# Fitting an antibody Fv to a cupin surface

The site on this cupin domain-containing protein from Streptosporangiaceae posed a mixed chemical problem. Its strands and proline-rich loops placed nonpolar side chains beside histidines and carboxylates, so a binder had to cover greasy surface without stranding polar groups away from water.

Target sequence: EVVTFRHPGGGSARLLVGTDAPAILELWDWRLGPGEHHDGDAHPAGTREMLTVLEGQLTLSVYGRSHVVGPGEAVVFSADRPHRYANEHDEPLRFVMVVTEPPAPPDVLAENPHMTDE

Starting Fv: VH: QVHLVQSGSELKKPGASVKVSCKASGYTFTKQILKWVRQAPGQGLEWMGWIKVKNRVMAYAQGFTGRFVFSLDTSVDTAFLEISSLKTEDTGIYYCATTETDDEGSFDYWFEKNAVWGRGTLVTVSS VL: QSVLTQPPSASGTPGQSVNISCSGSSSRIGYLYLYWYQQLPGTAPKLLIYRNNKRPSGVPDRFSGSKSDTSASLAISGLRSEDEADYYCATLRHITYIVLFGGGTKLTVL

Structure prediction before any mutation:
Amino acid sequence: EVVTFRHPGGGSARLLVGTDAPAILELWDWRLGPGEHHDGDAHPAGTREMLTVLEGQLTLSVYGRSHVVGPGEAVVFSADRPHRYANEHDEPLRFVMVVTEPPAPPDVLAENPHMTDE
Amino acid sequence: QVHLVQSGSELKKPGASVKVSCKASGYTFTKQILKWVRQAPGQGLEWMGWIKVKNRVMAYAQGFTGRFVFSLDTSVDTAFLEISSLKTEDTGIYYCATTETDDEGSFDYWFEKNAVWGRGTLVTVSS
Amino acid sequence: QSVLTQPPSASGTPGQSVNISCSGSSSRIGYLYLYWYQQLPGTAPKLLIYRNNKRPSGVPDRFSGSKSDTSASLAISGLRSEDEADYYCATLRHITYIVLFGGGTKLTVL
Repeated sequence: EVVTFRHPGGGSARLLVGTDAPAILELWDWRLGPGEHHDGDAHPAGTREMLTVLEGQLTLSVYGRSHVVGPGEAVVFSADRPHRYANEHDEPLRFVMVVTEPPAPPDVLAENPHMTDE
Repeated sequence: QVHLVQSGSELKKPGASVKVSCKASGYTFTKQILKWVRQAPGQGLEWMGWIKVKNRVMAYAQGFTGRFVFSLDTSVDTAFLEISSLKTEDTGIYYCATTETDDEGSFDYWFEKNAVWGRGTLVTVSS
Repeated sequence: QSVLTQPPSASGTPGQSVNISCSGSSSRIGYLYLYWYQQLPGTAPKLLIYRNNKRPSGVPDRFSGSKSDTSASLAISGLRSEDEADYYCATLRHITYIVLFGGGTKLTVL
């Protein structure tokens, strides 16, 4: 069994596989029913997400704008800011997503008040 | 003061179900993330997952995506953990814990630096 | 299995210092945020250290954390009898916010 997000309307996200390398890579299988959305919190600085839509239409909101991504289309974006995946259509949405997380900062940098998500 | 009150000890047979409750008081329930941790006898801690009260989105850790279900009753500010098809290896203490979200979705609140914990519920599963 | 490995026990006398180690089971930990929890006998865990070396409000400065590429350490100076507890290192998955615990270290104060 794998790590799973679950939504009240039946949507879900499953972590299919991840790495232990210095930069973590994760592969996710996302499913959102009609009208469902998932709000992503700002992840650590340098986090990137890359996705491709398999079924339905994805509305991705990031950078203060919305982007529609259809089947066979792909997008990459900086996930170190608030973002949203939404299904604003009547059909099921499924997309596959890769997440890369940067290494944790060194202890010395973690003590510096300038070290927020820049 | 912020408090979490958990339900009392449970003694169950294999194959049964149990529902552990975690009642919150002293703060705004809709801002909470309810988290569950298991500790088998003489063993370490295992993080089971969480449920966000505001929108009921939940995450389950590896090994807890099957027979374990988180739920809420917001009319009485209570979170629940239900375990079905109980096995003897489910014996242990089940803790709930909470942190208050900020409205900005800050990464820092997920570190539990201001967490409040319940006292735990012992679930014993034996023939 | 566990990503993090701890010695099963440690001991010290009042007034002394003790270090509790935490290492990666099969890999380097330099890229992980490390956390430390204290569990006093018969009680729920309490966060002592977050993000490698930071203390939450109310945690005395005699508790300190450090991390290298291969290990992390919780140092307890001025050891007191009430410090007798189980201590867990942990790491956090940033996307799911799921904590992964080490096996724990039982500290005895003699």

All structures and binding effects described here came from computation, not experiment. Residues were numbered sequentially along each chain, and those of the antibody are labelled heavy or light. Each step was compared with the parent sequence, the best design up to that point.

## 1. Heavy p.Phe107Asp and p.Tyr109Asp

Predicted affinity was about unchanged by heavy p.Phe107Asp and p.Tyr109Asp. In CDR-H3, the phenylalanine had rested on target Pro44 and the tyrosine had hydrogen-bonded to target Asp41, whereas neither aspartate held a contact. The pose shifted, and new packing on target Val3 and Pro44 may have offset the losses. The parent sequence was kept.

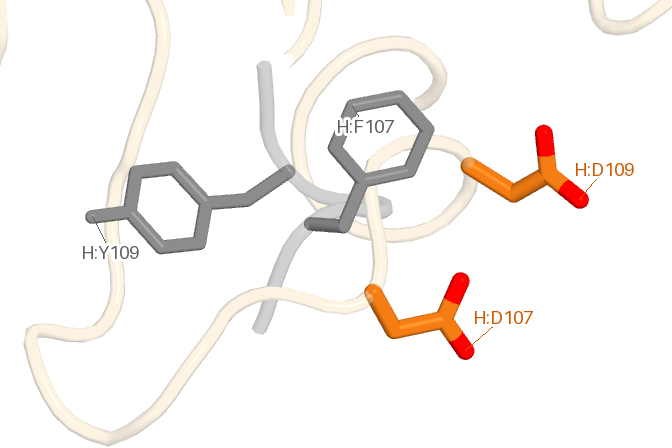
Heavy p.Phe107Asp and p.Tyr109Asp, with the old binder overlaid on the new pose, old side chains gray and new ones orange; target residues, blue elsewhere, were too distant to draw. In every panel, a dashed line is a polar contact in that particular model; only those that persist from model to model count as bonds in the text.

## 2. Heavy p.Tyr109Ser and light p.Asn52Tyr

Heavy p.Tyr109Ser with light p.Asn52Tyr came out level in the prediction and was not adopted. The new CDR-L2 tyrosine lay against target Asp107, which asparagine had only grazed, while the serine gave up the bond to target Asp41. That bond again appeared dispensable.

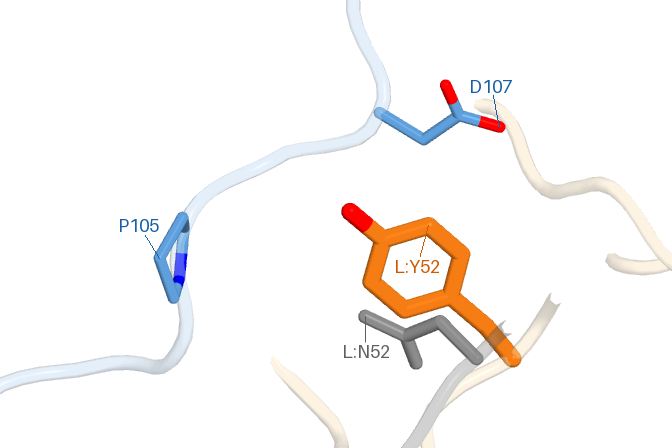
Light p.Asn52Tyr with target Pro105 and Asp107.

## 3. Heavy p.Met58Ser and light p.Leu32Tyr

Predicted affinity rose with heavy p.Met58Ser and light p.Leu32Tyr, and both entered the parent sequence. Heavy position 58 kept its backbone hydrogen bond to target Arg6. In CDR-L1, where leucine had barely reached the target, tyrosine packed against target Ile24 and hydrogen-bonded to Glu101. A ring tipped with a hydroxyl plausibly suited this mixed patch, although the pose shifted and neither mutation was tested alone.

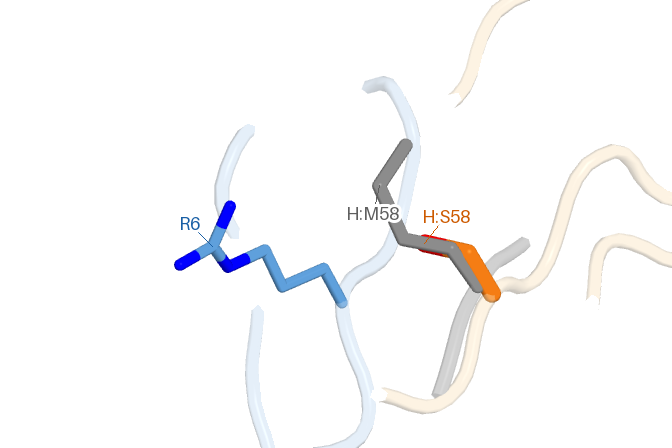
Heavy p.Met58Ser with target Arg6.

## 4. Light p.Ile98Pro and p.Leu100Met

Light p.Ile98Pro and p.Leu100Met came out far behind in the prediction and were dropped. The isoleucine had contacted target Val3, while the leucine had no stable partner. No reliable pose emerged, so distortion of the CDR-L3 backbone by proline remained only a possibility.

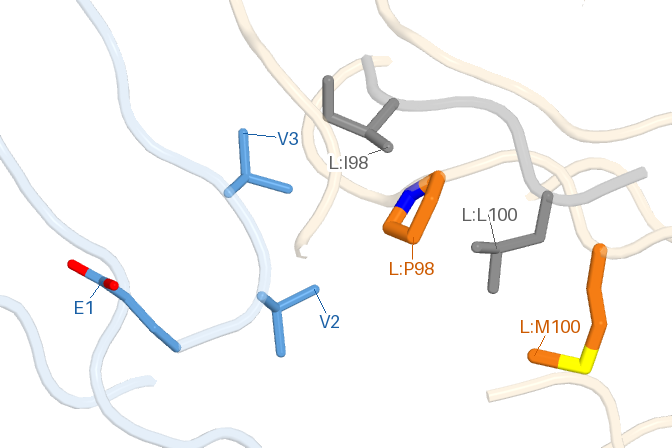
Light p.Ile98Pro and p.Leu100Met with target Glu1, Val2 and Val3.

## 5. Heavy p.Arg56Lys and light p.Ser26Lys

With heavy p.Arg56Lys and light p.Ser26Lys, predicted affinity fell sharply, and the parent sequence stood. Heavy Lys56 met target Pro8 as arginine had. Light position 26 lost a glancing contact with target Ala21, and light Tyr31 left target Ile24. These small changes did not explain so large a fall.

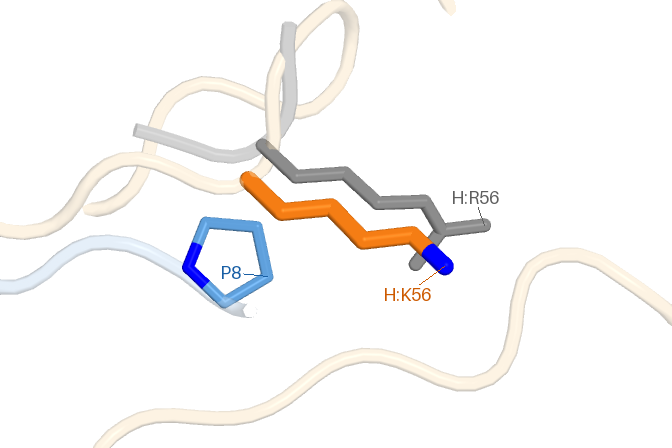
Heavy p.Arg56Lys with target Pro8.

## 6. Heavy p.Ala59Tyr and light p.His94Arg

Heavy p.Ala59Tyr and light p.His94Arg greatly decreased predicted affinity and were discarded. The alanine had sat against target Phe5, and the histidine against target Pro44. Either larger replacement might have crowded a close fit, but the complex could not be modelled with confidence.

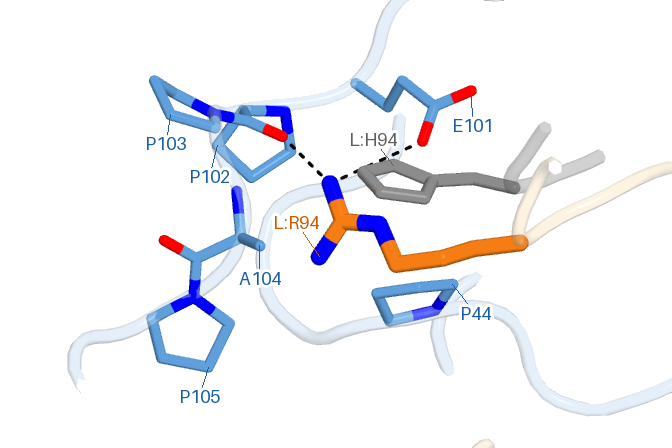
Light p.His94Arg with target Pro44 and Glu101 through Pro105.

## 7. Heavy p.Glu104Tyr and light p.Ile95Leu

The pairing of heavy p.Glu104Tyr with light p.Ile95Leu came out far behind the parent sequence in the prediction. The glutamate had only skimmed target Asp41 and Pro82, whereas the isoleucine had nestled among target His43, Val99 and Glu101. Leucine's different branching may have fitted poorly, though without a dependable pose the tyrosine was also suspect. Neither was retained.

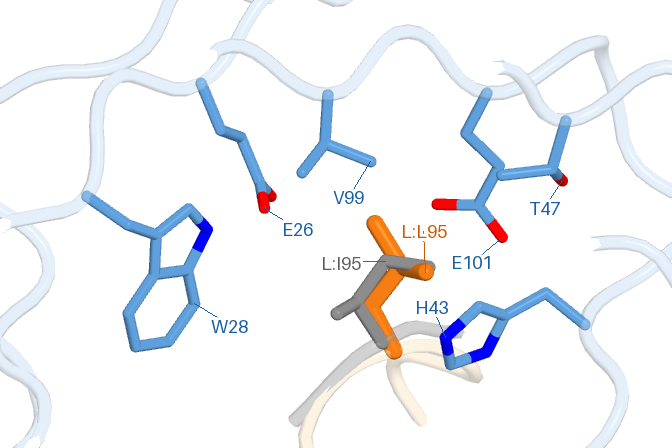
Light p.Ile95Leu with target Trp28, His43, Val99, Glu101 and neighbours.

## 8. Heavy p.Ser58Thr and light p.Tyr33Gly

Predicted affinity decreased after heavy p.Ser58Thr and light p.Tyr33Gly, so both were set aside. Threonine preserved the backbone bond to target Arg6. Glycine, however, erased the tyrosine's packing on target Ala104, Pro105 and Leu109 and its hydrogen bond to the Pro105 backbone. The pose moved, and the missing ring seemed the likelier cause.

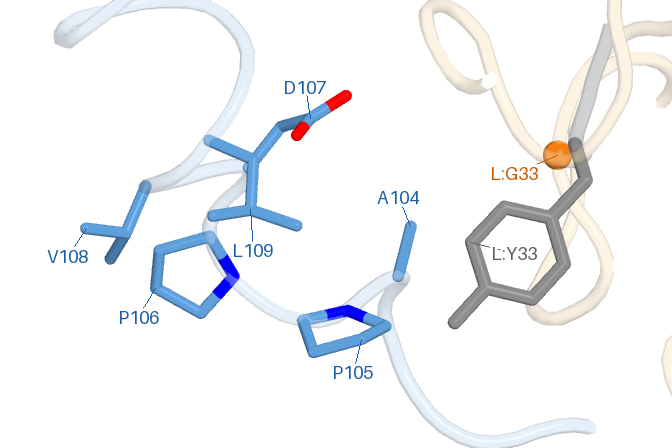
Light p.Tyr33Gly with target Ala104 through Leu109.

## 9. Heavy p.Asn55Asp and light p.Ser26Arg

Heavy p.Asn55Asp and light p.Ser26Arg came out behind in the prediction and were not kept. The CDR-H2 aspartate put a negative charge near target Asp39, probably causing repulsion, and the arginine found no lasting partner. In the shifted pose, light Arg28 gained a salt bridge to target Asp20, but light Tyr31 and Tyr32 left target Ile24.

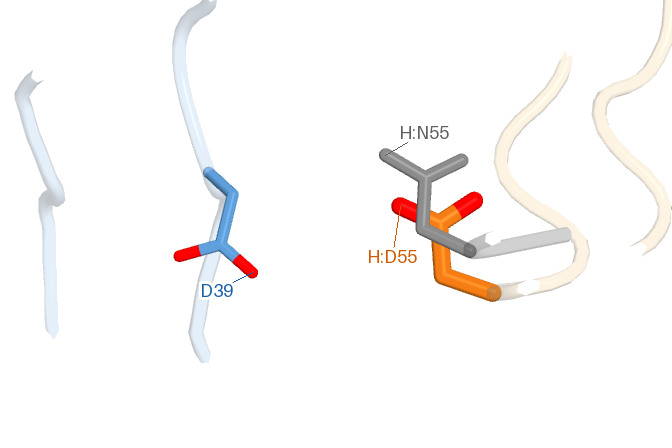
Heavy p.Asn55Asp with target Asp39.

## 10. Heavy p.Lys52Asn and light p.His94Glu

Heavy p.Lys52Asn and light p.His94Glu brought a steep fall in predicted affinity, leaving the parent sequence in place. The lysine had formed a salt bridge with target Asp41, and the histidine had covered target Pro44. Removing a positive charge and adding a negative one likely suited this acidic site poorly, but the pose was too uncertain to tell.

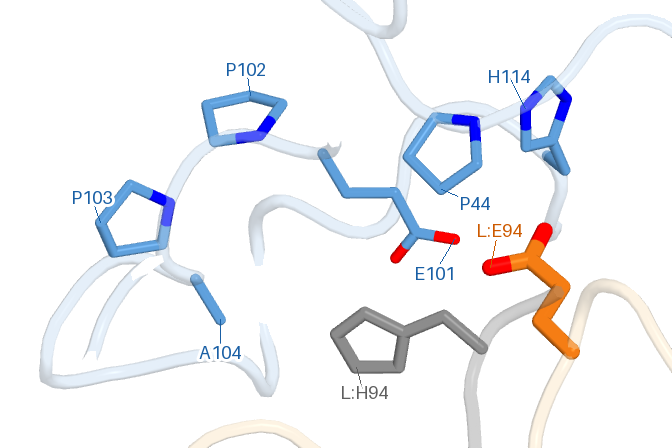
Light p.His94Glu with target Pro44, Glu101 through Ala104, and His114.

## 11. Light p.Tyr32Asp and p.Ile98Tyr

Predicted affinity fell with light p.Tyr32Asp and p.Ile98Tyr, and neither was carried forward. Light Tyr98 kept contact with target Val3 and reached Glu1. Light Asp32 lost the contacts with target Ile24 and Glu101, and the salt bridge from light Arg93 to target Glu26 disappeared. The losses apparently outweighed the added packing.

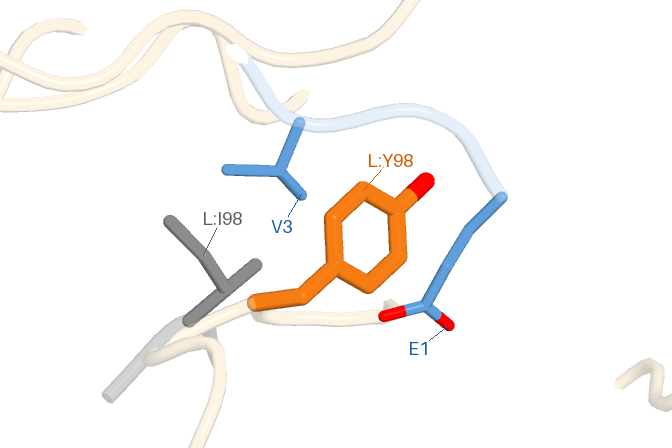
Light p.Ile98Tyr with target Glu1 and Val3.

## 12. Heavy p.Val57His and light p.Ser27Tyr

The design carrying heavy p.Val57His and light p.Ser27Tyr came out behind in the prediction and was dropped. The histidine added a hydrogen bond to target His7. The tyrosine lay against target Asp20 and Ala21 but lacked serine's bond to the Ala21 backbone. The pose also shifted, and the contacts offered no clear explanation.

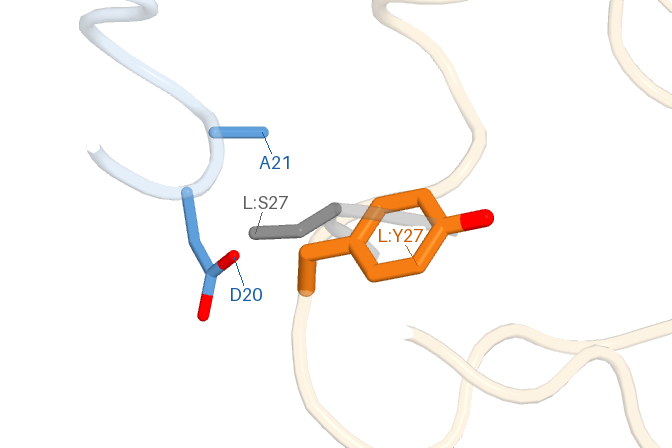
Light p.Ser27Tyr with target Asp20 and Ala21.

## 13. Heavy p.Ser58Lys and light p.His94Asn

After heavy p.Ser58Lys and light p.His94Asn, predicted affinity decreased greatly, and the pair was rejected. No trustworthy pose showed what became of the serine's backbone bond to target Arg6 or the histidine's contact with target Pro44. Arginine, glutamate and asparagine had all fared badly at light position 94, suggesting that the ring mattered, although each came with another mutation.

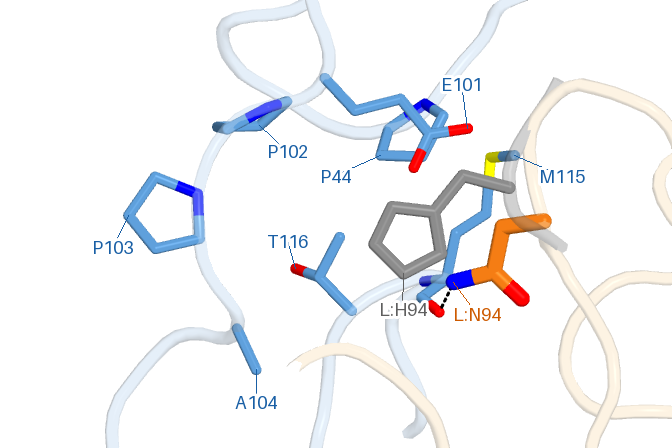
Light p.His94Asn with target Pro44, Glu101 through Ala104, Met115 and Thr116.

## 14. Heavy p.Val57Ile and light p.Tyr97Lys

Heavy p.Val57Ile with light p.Tyr97Lys came out ahead in the prediction and became the parent sequence. One carbon larger than valine, the isoleucine kept target His7 and also reached His38. The lysine, like the tyrosine before it, only brushed the target, while light Lys54 gained a salt bridge to target Asp107. Either fuller packing or added positive charge could have helped.

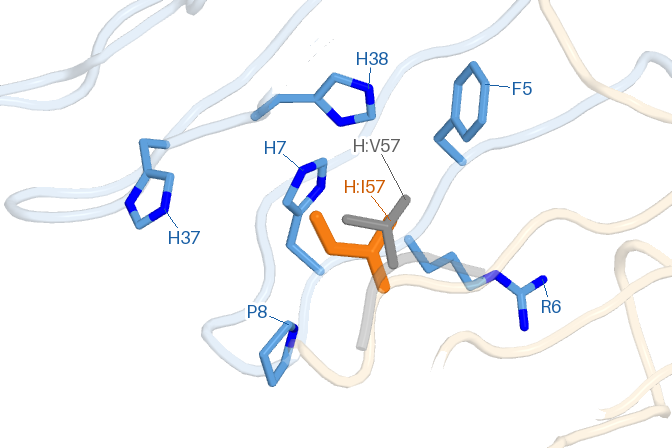
Heavy p.Val57Ile with target Phe5 through Pro8, His37 and His38.

## 15. Light p.Gly30Leu and p.Ile95Arg

Light p.Gly30Leu and p.Ile95Arg increased predicted affinity, and both were adopted. The leucine merely grazed target Ala104 and Pro106. Where isoleucine had offered only packing, arginine lay against target Trp28, His43 and Val99, hydrogen-bonded to His43, and formed salt bridges with Glu49 and Glu101. Its aliphatic stem and charged tip seemed to match this partly nonpolar, acidic pocket. The pose also shifted, pairing light Arg51 and Lys54 with target Asp117 and breaking the light Tyr32 bond to target Glu101, so arginine's share was uncertain.

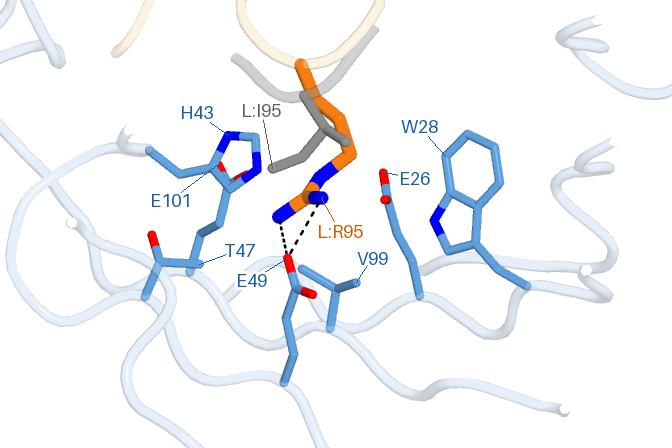
Light p.Ile95Arg with target Trp28, His43, Glu49, Val99, Glu101 and neighbours.

## 16. Heavy p.Trp110Leu and light p.Arg28Ile

With heavy p.Trp110Leu and light p.Arg28Ile, predicted affinity fell steeply, and both were discarded. Neither original residue had held a target contact. The isoleucine touched target Asp20, but the pose shifted and light Arg51 lost its salt bridge to target Asp117. The cause may have been indirect, such as lost support for CDR-H3 or reduced positive charge.

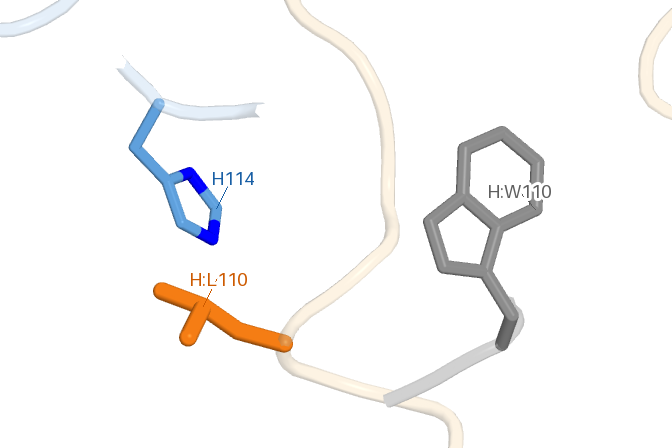
Heavy p.Trp110Leu with target His114, the old binder overlaid on the new pose.

## The best design and what the predictions favored

The design from step 15 was best overall, far ahead of the start in the prediction and with a confidently modelled interface. It carried heavy p.Val57Ile and p.Met58Ser with light p.Gly30Leu, p.Leu32Tyr, p.Ile95Arg and p.Tyr97Lys.

Final Fv: VH: QVHLVQSGSELKKPGASVKVSCKASGYTFTKQILKWVRQAPGQGLEWMGWIKVKNRISAYAQGFTGRFVFSLDTSVDTAFLEISSLKTEDTGIYYCATTETDDEGSFDYWFEKNAVWGRGTLVTVSS VL: QSVLTQPPSASGTPGQSVNISCSGSSSRILYYYLYWYQQLPGTAPKLLIYRNNKRPSGVPDRFSGSKSDTSASLAISGLRSEDEADYYCATLRHRTKIVLFGGGTKLTVL

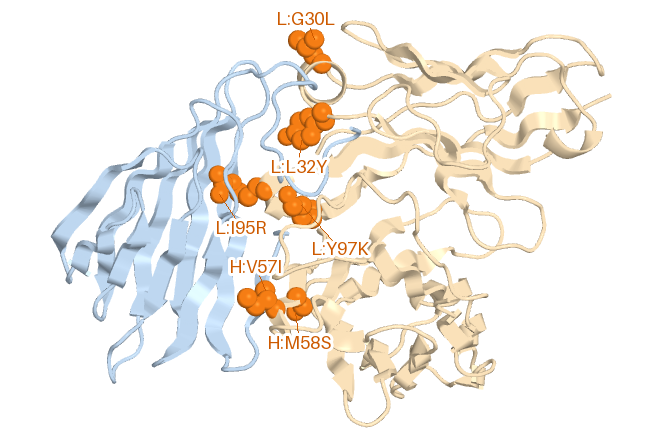
The final complex, with the target pale blue, the binder pale orange and side chains differing from the start as orange spheres.

The predictions favored basic side chains placed against the target's carboxylates. Light Arg95 paired with target Glu49 and Glu101, light Arg93 with target Glu26 and Glu101, light Lys97 with target Asp41, and light Arg51 and Lys54 with target Asp117. Charge alone was insufficient, since both designs with a basic residue at light position 26 lost ground.

Along the target's N-terminal strand, the favored design bonded backbone to backbone through heavy Ser58 and Tyr60. Heavy Trp50, the small heavy Ala59 and light Thr96 covered target Phe5, and the aliphatic heavy Ile57 met target His7. Aromatic rings at light Tyr31 and Tyr33 held the target's proline-rich loop.

Although paired mutations left individual effects uncertain, the predictions argued against replacing light His94, removing the light Tyr33 ring or heavy Trp110, putting proline at light position 98, or adding acids beside the target's own.